Side-chain edits in a minibinder against a HicA-like toxin

The starting design was a 63-residue minibinder that lay against a HicA-like toxin, with its first helix making most of the contacts and its second helix supplying the rest. All structures and binding effects were computed, and none was measured.

Target sequence: MSTLVYTSERREPKPRPRNAREAMNRIAETKGWEVTLGIKECGHHWSIYRREEWSIRVDWTFGQHVRYATLRSTTDRRKDQECPTLADRQRSHNARFAWVADLLYRLGVSND

Starting design: QFRELTPADRRELEEIIEELIDLIEYIEEEMRRTGSSELTAEQRRNLRNIISMFISFLRKISQ

This is the structural model for those sequences.
């Protein structure tokens, strides 16, 4: 008895990320990073992105913006960095997102 | 009764308030995007967590 497998190759658009955290996770996956996700006891989400000697940790606010983020190198701690902080809350959120995304792109795999 | 706030206490309170504002803005955007008129379980949990942070802060400055 054979199972009839119905396959319709439809090109559906990828679901849009709902928030900055989902957008960042997608960037990390696209650029070849190993993604680990979790939730602290207090309820804040965190993400860890790993590739080669690099580890990026992101702590998210309840509103799913970057609260804090770091870059760590397993081979040279002089390359460790932390995200920027600006005077304005919303500008800090945008600058931190851009900072993490830039690292994921620059230290990730090329998709050429 | 409550003691006077130290500068560290003021910073902690400001952070709790900023988290609340950030969450409210996110919830409003989410509800607008989905057309929902009710809070999700995740949204309710996050609000409870911020309230718990505030209650903990009040207990810390209580005499």
């Amino acid at each position: 008895m054979s199972t009839l497998v119905y396959t319709s190759e439809r090109r559906e658009p990828k679901p849009r990320p709902r928030n900055a955290r989902e957008a960042m996770n997608r960037i990390a996956e696209t650029k070849g990073w190993e993604v680990t996700l979790g939730i602290k006891e207090c309820g804040h989400h965190w993400s860890i992105y790993r590739r080669e000697e690099w580890s990026i940790r992101v702590d998210w606010t309840f509103g799913q913006h970057v609260r804090y983020a770091t870059l760590r190198s397993t081979t040279d701690r002089r390359k460790d960095q932390e995200c920027p902080t600006l005077a304005d809350r919303q500008r800090s959120h945008n600058a931190r997102f851009a900072w993490v995304a830039d690292l994921l792109y620059r230290l990730g795999v090329s998709n050429d | 009764q409550f003691r006077e706030l130290t500068p560290a206490d003021r910073r902690e309170l400001e952070e709790i308030i900023e988290e609340l504002i950030d969450l409210i803005e996110y919830i409003e955007e989410e509800m607008r995007r989905t057309g929902s008129s009710e809070l999700t379980a995740e949204q309710r949990r996050n609000l409870r967590n911020i309230i718990s942070m505030f209650i903990s802060f009040l207990r810390k400055i209580s005499q």

Binder residues L23, N46, N49 and I50 gathered around F62, an aromatic residue in a target loop. Along the first helix, E19, D22 and Y26 engaged this loop and nearby residues, while E18, D22 and E25 met R89 on a target helix. Each candidate was made from, and compared with, the best design so far, called the working design.

Candidate 1 combined E19R, I21Q and E42D. E19 had hydrogen-bonded to target H44 and the F62 backbone and rested against T61, whereas I21 and E42 only grazed target R89 and H45, respectively. The candidate was predicted to bind far worse and had no reliable pose. Arginine probably could not replace glutamate as a hydrogen-bond acceptor, although its effect was not isolated.

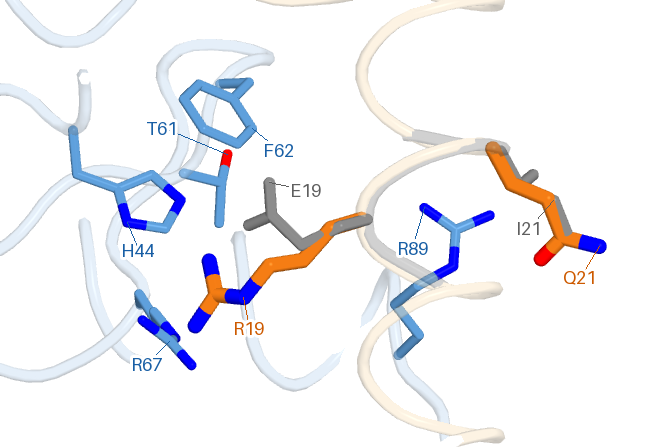
E19R and I21Q overlaid near target H44, F62 and R89, with old side chains gray, new ones orange and target residues blue. Throughout, dashed lines are the polar contacts of just the one model drawn; the description keeps to bonds found in a majority of the models.

Candidate 2 carried E19D, I21Q and N46T, shortening the acid beside target H44 and replacing an asparagine that touched target F62. By the model, it was much less likely to bind. Its placement was uncertain, but aspartate may have kept the charge without the necessary reach.

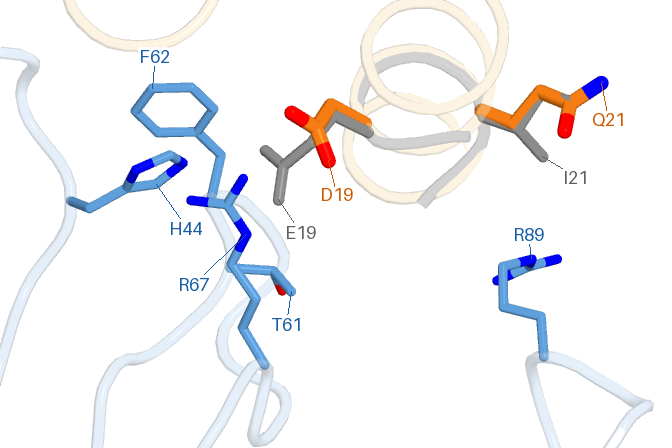
E19D and I21Q overlaid near target H44, F62 and R89.

Candidate 3 introduced E19I, R33E and N49M. Alongside the E19 hydrogen bonds, N49 had bonded to the target's C42 backbone, and R33 had brushed target R18. The result was a poorer predicted binder with a shifted pose. I19 lay against target C42, H44 and F62, M49 met target E41 and C42, and E33 made no lasting contact. Binder D22 traded its original hydrogen bonds for one to target H44, and E18 paired with target R67. The new contacts apparently did not compensate for the disrupted polar network.

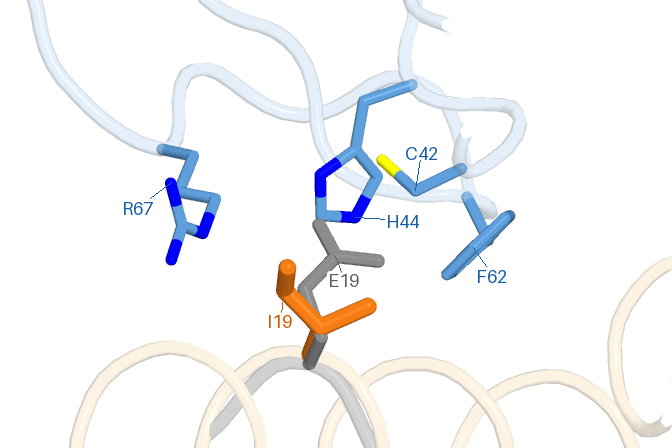
E19I beside target C42, H44 and F62.

In candidate 4, E19R was paired with R33F, altering the hydrogen-bond partner of target H44 and a marginal neighbor of target R18. Predicted binding was far worse, and no dependable pose emerged. A positive charge at binder position 19 may have been unwelcome near target R67.

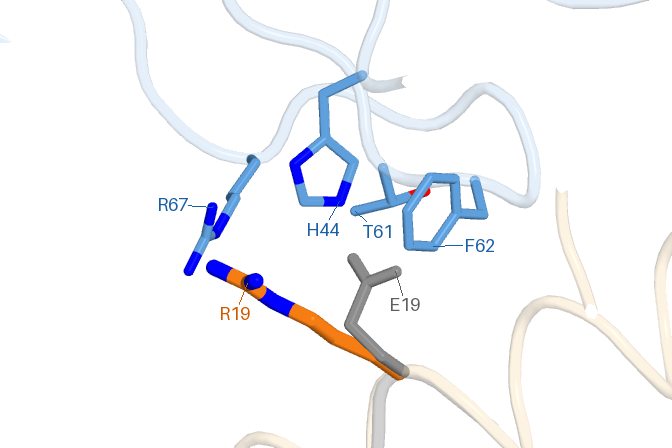
E19R overlaid near target H44, F62 and R67.

Candidate 5 used E18S and E19Q to neutralize the glutamates touching target R89 and H44, respectively. It was less likely to bind, by the model, and could not be placed with confidence. Glutamine preserves roughly the shape of glutamate, so lost negative charge near the target's arginines was a plausible cause.

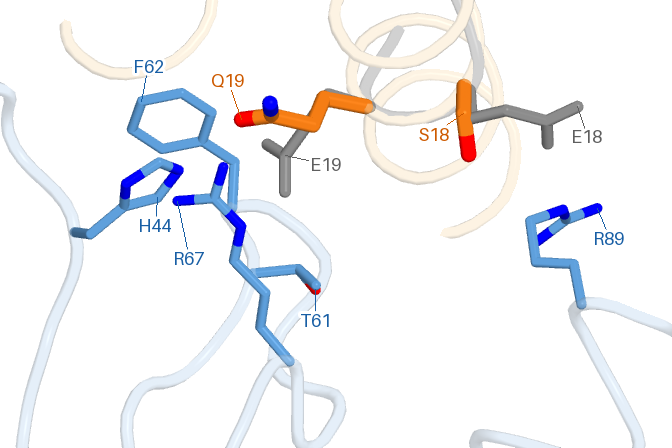
E18S and E19Q overlaid near target H44, R67 and R89.

Candidate 6 comprised E18D, D22E and L23I. D22 had hydrogen-bonded to target T61, H65 and the G63 backbone and formed a salt bridge with R89, while E18 and L23 leaned on target R89 and F62. This was a much poorer predicted binder, with no well-defined pose. All charges were preserved, which suggested that side-chain length and branching mattered.

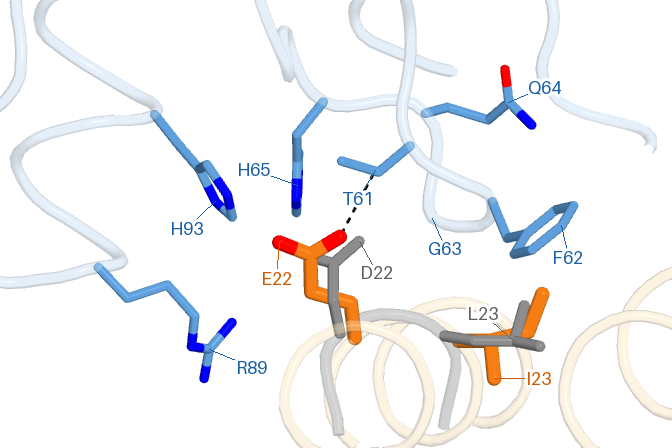
D22E and L23I beside target T61, F62, H65 and R89.

In candidate 7, E18Y and D22L replaced the glutamate resting on target R89 and the aspartate linking that arginine to the target loop. It was predicted to bind better and became the working design. Y18 lay along target R89 and Q90 and hydrogen-bonded to the R89 backbone, while L22 settled against target H65 and H93. This packing against the target helix seemingly outweighed the loss of the D22 bonds and of the salt bridge from binder E25 to R89.

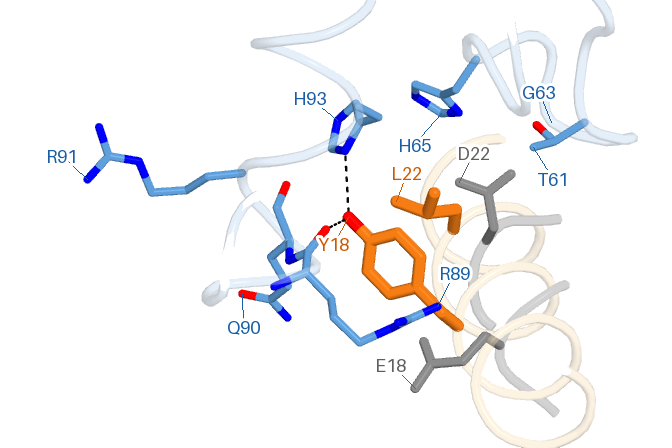
E18Y and D22L beside target H65, R89, Q90 and H93.

Candidate 8 applied Y18L and L22F to the tyrosine on target R89 and Q90 and the leucine on target H65 and H93. Predicted binding was worse. L18 touched only R89 and F22 only H93, so reduced contact was a likely reason, though neither edit could be blamed alone.

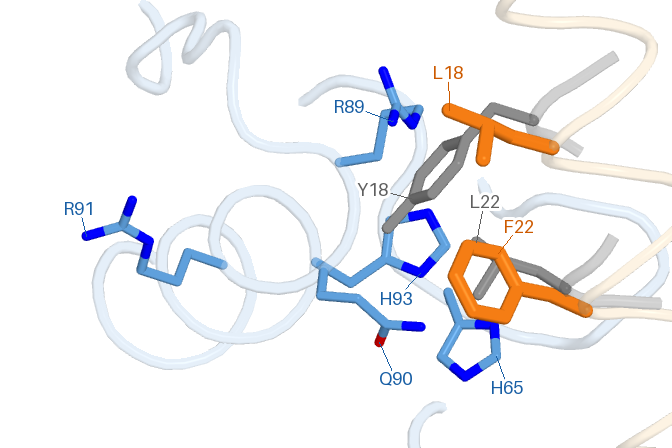
Y18L and L22F beside target H65, R89 and H93.

Candidate 9 brought together E15H, Y18F and N49D. E15 had skirted target R67 and R89, Y18 had bonded to the R89 backbone, and N49 had touched target F62. The model made it far less likely to bind and gave no trustworthy pose. Either the missing tyrosine hydroxyl or the rearranged charges could have contributed.

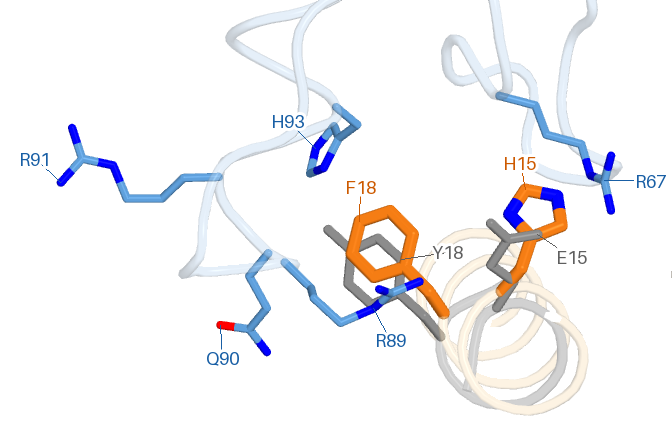
E15H and Y18F overlaid near target R67, R89 and Q90.

Candidate 10 contained E15D, L22Y and N49R. E15 had sat loosely by target R67 and R89, L22 against target H65 and H93, and N49 against target F62. It was a better predicted binder, and all three edits were carried forward. D15 formed a salt bridge with R89, and R49 covered target G43 as well as F62. Y22 kept both histidine contacts, reached target T61 and hydrogen-bonded to the R89 backbone. A ring with a polar tip appeared to suit the space between loop and helix, although any of the edits may have helped.

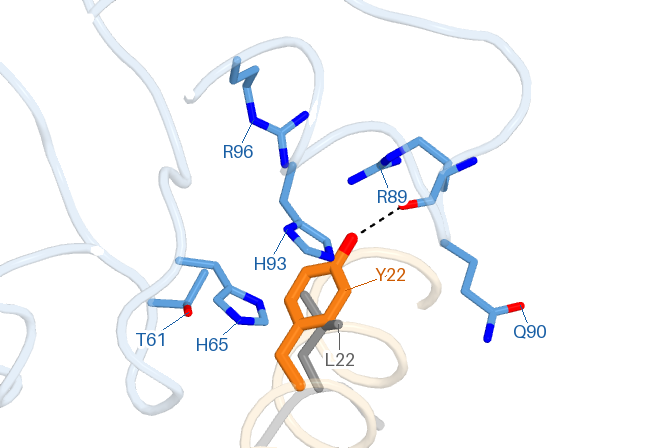
L22Y beside target T61, H65, R89 and H93.

The edits in candidate 11 were E19D, Y26W and N46K. By now E19 also formed a salt bridge with target R67. Y26 had hydrogen-bonded to target N19 and lain over G63 and Q64, and N46 had flanked target F62. The candidate was predicted to bind much worse, with its position unresolved. A shorter acid may again have lacked reach, and the larger residues may have crowded the loop.

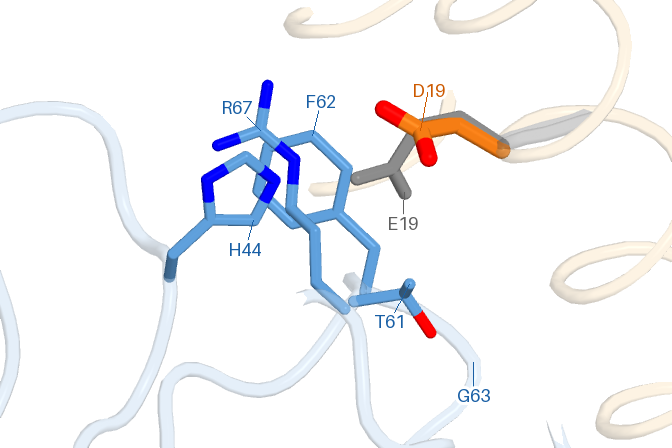
E19D overlaid near target H44, F62 and R67.

Candidate 12 joined Y18Q, at the contact with target R89 and Q90, to E19F, at the contact with target H44, F62 and R67. A far poorer predicted binder resulted, lacking a reliable pose. Phenylalanine can supply neither the hydrogen bonds nor the salt bridge of glutamate, which probably contributed.

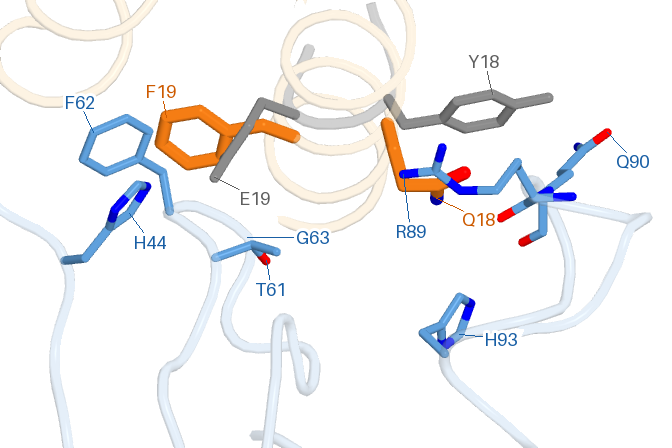
Y18Q and E19F overlaid near target H44, F62, R89 and Q90.

Candidate 13 made the single edit Y18L, where the tyrosine rested on target R89 and Q90 but no longer bonded to the backbone. By the model, it was more likely to bind, and it became the working design. L18 retained both contacts, while binder Y22 gained packing against Q90 and a hydrogen bond to its backbone. The smaller leucine may have let Y22 settle closer, offering a hydroxyl that F22 in candidate 8 had lacked.

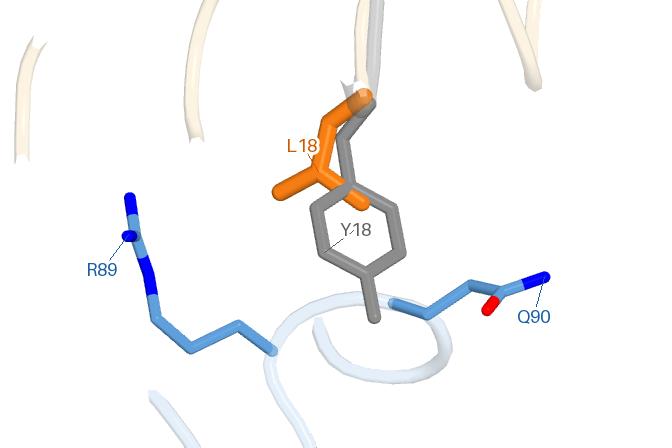
Y18L beside target R89 and Q90.

Candidate 14 exchanged two tyrosines through Y22D and Y26F. Y22 had spanned target T61, H65, Q90 and H93 and bonded to the R89 and Q90 backbones, while Y26 had bonded to target N19. Binding was predicted to be far worse. D22 hydrogen-bonded to H65 and H93, F26 kept its packing without the hydrogen bond, and binder M53 reached target F62. However, binder E14 lost a salt bridge with R89, and L18 lost Q90, suggesting a looser hold on the target helix.

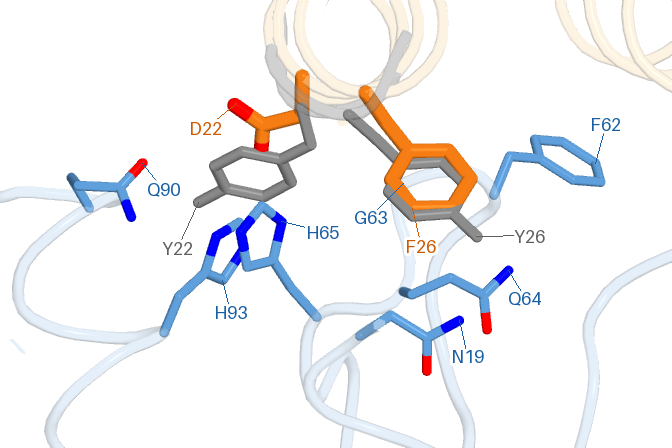
Y22D and Y26F beside target N19, H65 and H93.

Candidate 15 carried Y22S, E25T and R33T. Y22 had bridged the target's loop and helix, E25 had grazed target H65 and Q90, and R33 had lain against the like-charged target R18. It was a poorer predicted binder. S22 hydrogen-bonded to target T61 and H65, T25 touched H65, and T33 had no stable partner. Binder D15 switched from target R89 to R67, and L18 lost both its contacts. Serine was probably too short to hold the helix as well as the loop.

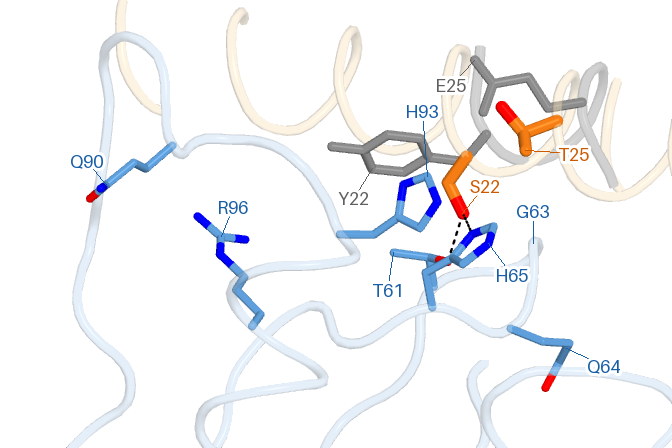
Y22S and E25T beside target T61, H65 and Q90.

In candidate 16, E19Y and N46F replaced the glutamate bonded to target H44, F62 and R67 and the asparagine bordering F62. It was much less likely to bind, by the model, and no clear pose was found. The loss of the carboxylate was again a likely cause, possibly compounded by added bulk.

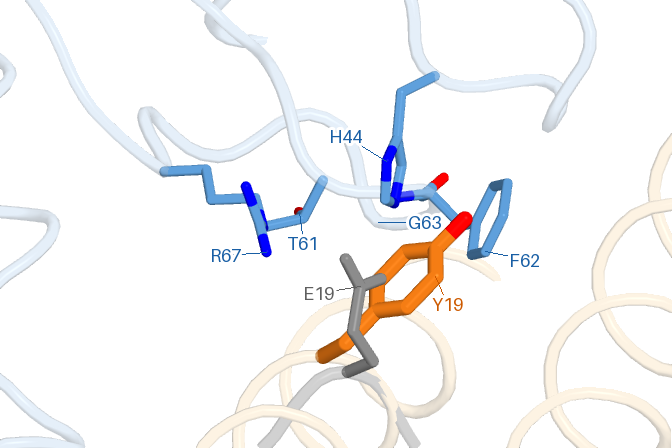
E19Y overlaid near target H44, F62 and R67.

Candidate 17 combined E14R, L18E and R49I. E14 had paired with target R89, L18 had rested on R89 and Q90, and R49 had bonded to the target's C42 backbone while covering G43 and F62. It was predicted to bind far worse and had no dependable placement. Repulsion between binder R14 and target R89 was one possible cause, as was the loss of the leucine and arginine contacts.

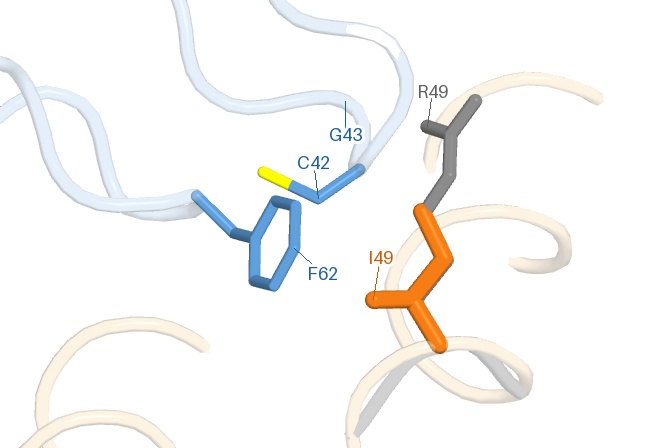
R49I overlaid near target C42, G43 and F62.

Candidate 18 introduced L18R and I50V, where the leucine had met target R89 and Q90 and the isoleucine target F62. This was a much poorer predicted binder, and its pose was uncertain. The new arginine may have repelled R89, while valine may have left F62 less well covered.

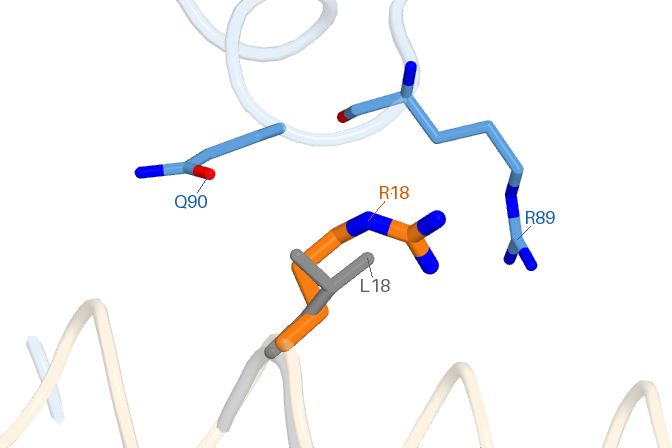
L18R overlaid near target R89 and Q90.

Candidate 19 comprised E14Q, L18V and E25H. E14 and L18 had both engaged target R89, while E25 had only skimmed target H65 and Q90. By the model, it was far less likely to bind. No reliable contacts were available to explain this, although glutamine cannot form a salt bridge and valine reaches less far than leucine.

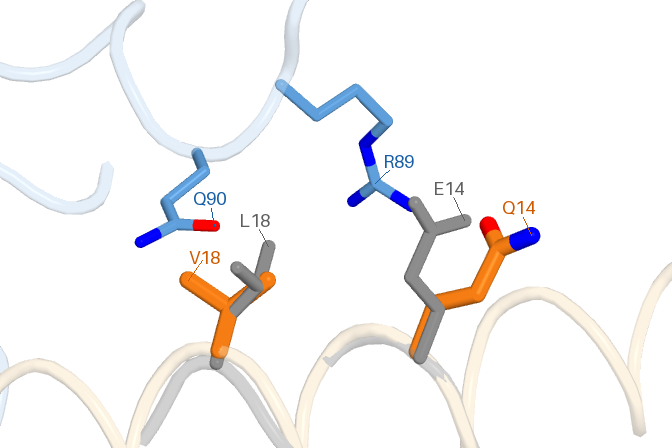
E14Q and L18V overlaid near target R89 and Q90.

The best design overall was candidate 13, which differed from the start by E15D, E18L, D22Y and N49R. It was predicted to bind far better than the starting design, and its interface was modelled with confidence.

Final design: QFRELTPADRRELEDIILELIYLIEYIEEEMRRTGSSELTAEQRRNLRRIISMFISFLRKISQ

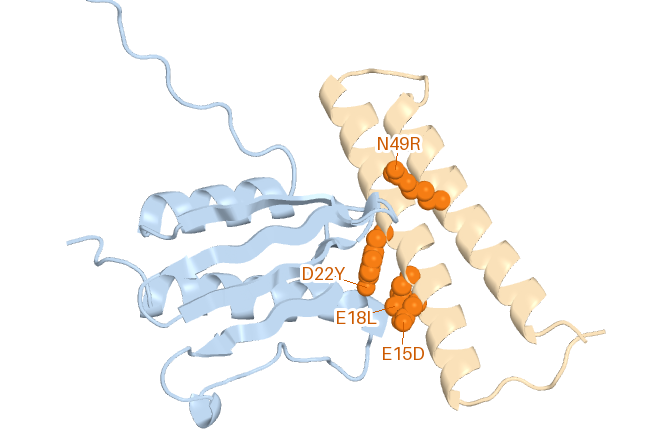
The final complex, with the target pale blue, the binder pale orange and side chains that differ from the start as orange spheres.

Overall, the predictions favored a binder that held both the target's F62 loop and its R89 helix. At the center were binder E19, with the charge and length to reach target H44, R67 and the F62 backbone, and Y22, whose ring met target H65 and H93 while its hydroxyl could reach the helix backbone. With Y22 present, leucine was preferred to tyrosine at position 18, the only edit tested alone. The favored design also placed acids at binder positions 14 and 15 beside target R89, kept Y26 against target N19, and surrounded target F62 with L23, N46, R49 and I50. The predictions argued against replacing E19, shrinking Y22 to a small polar residue, or putting positive charge near target R89, although each of these was tested only alongside other edits.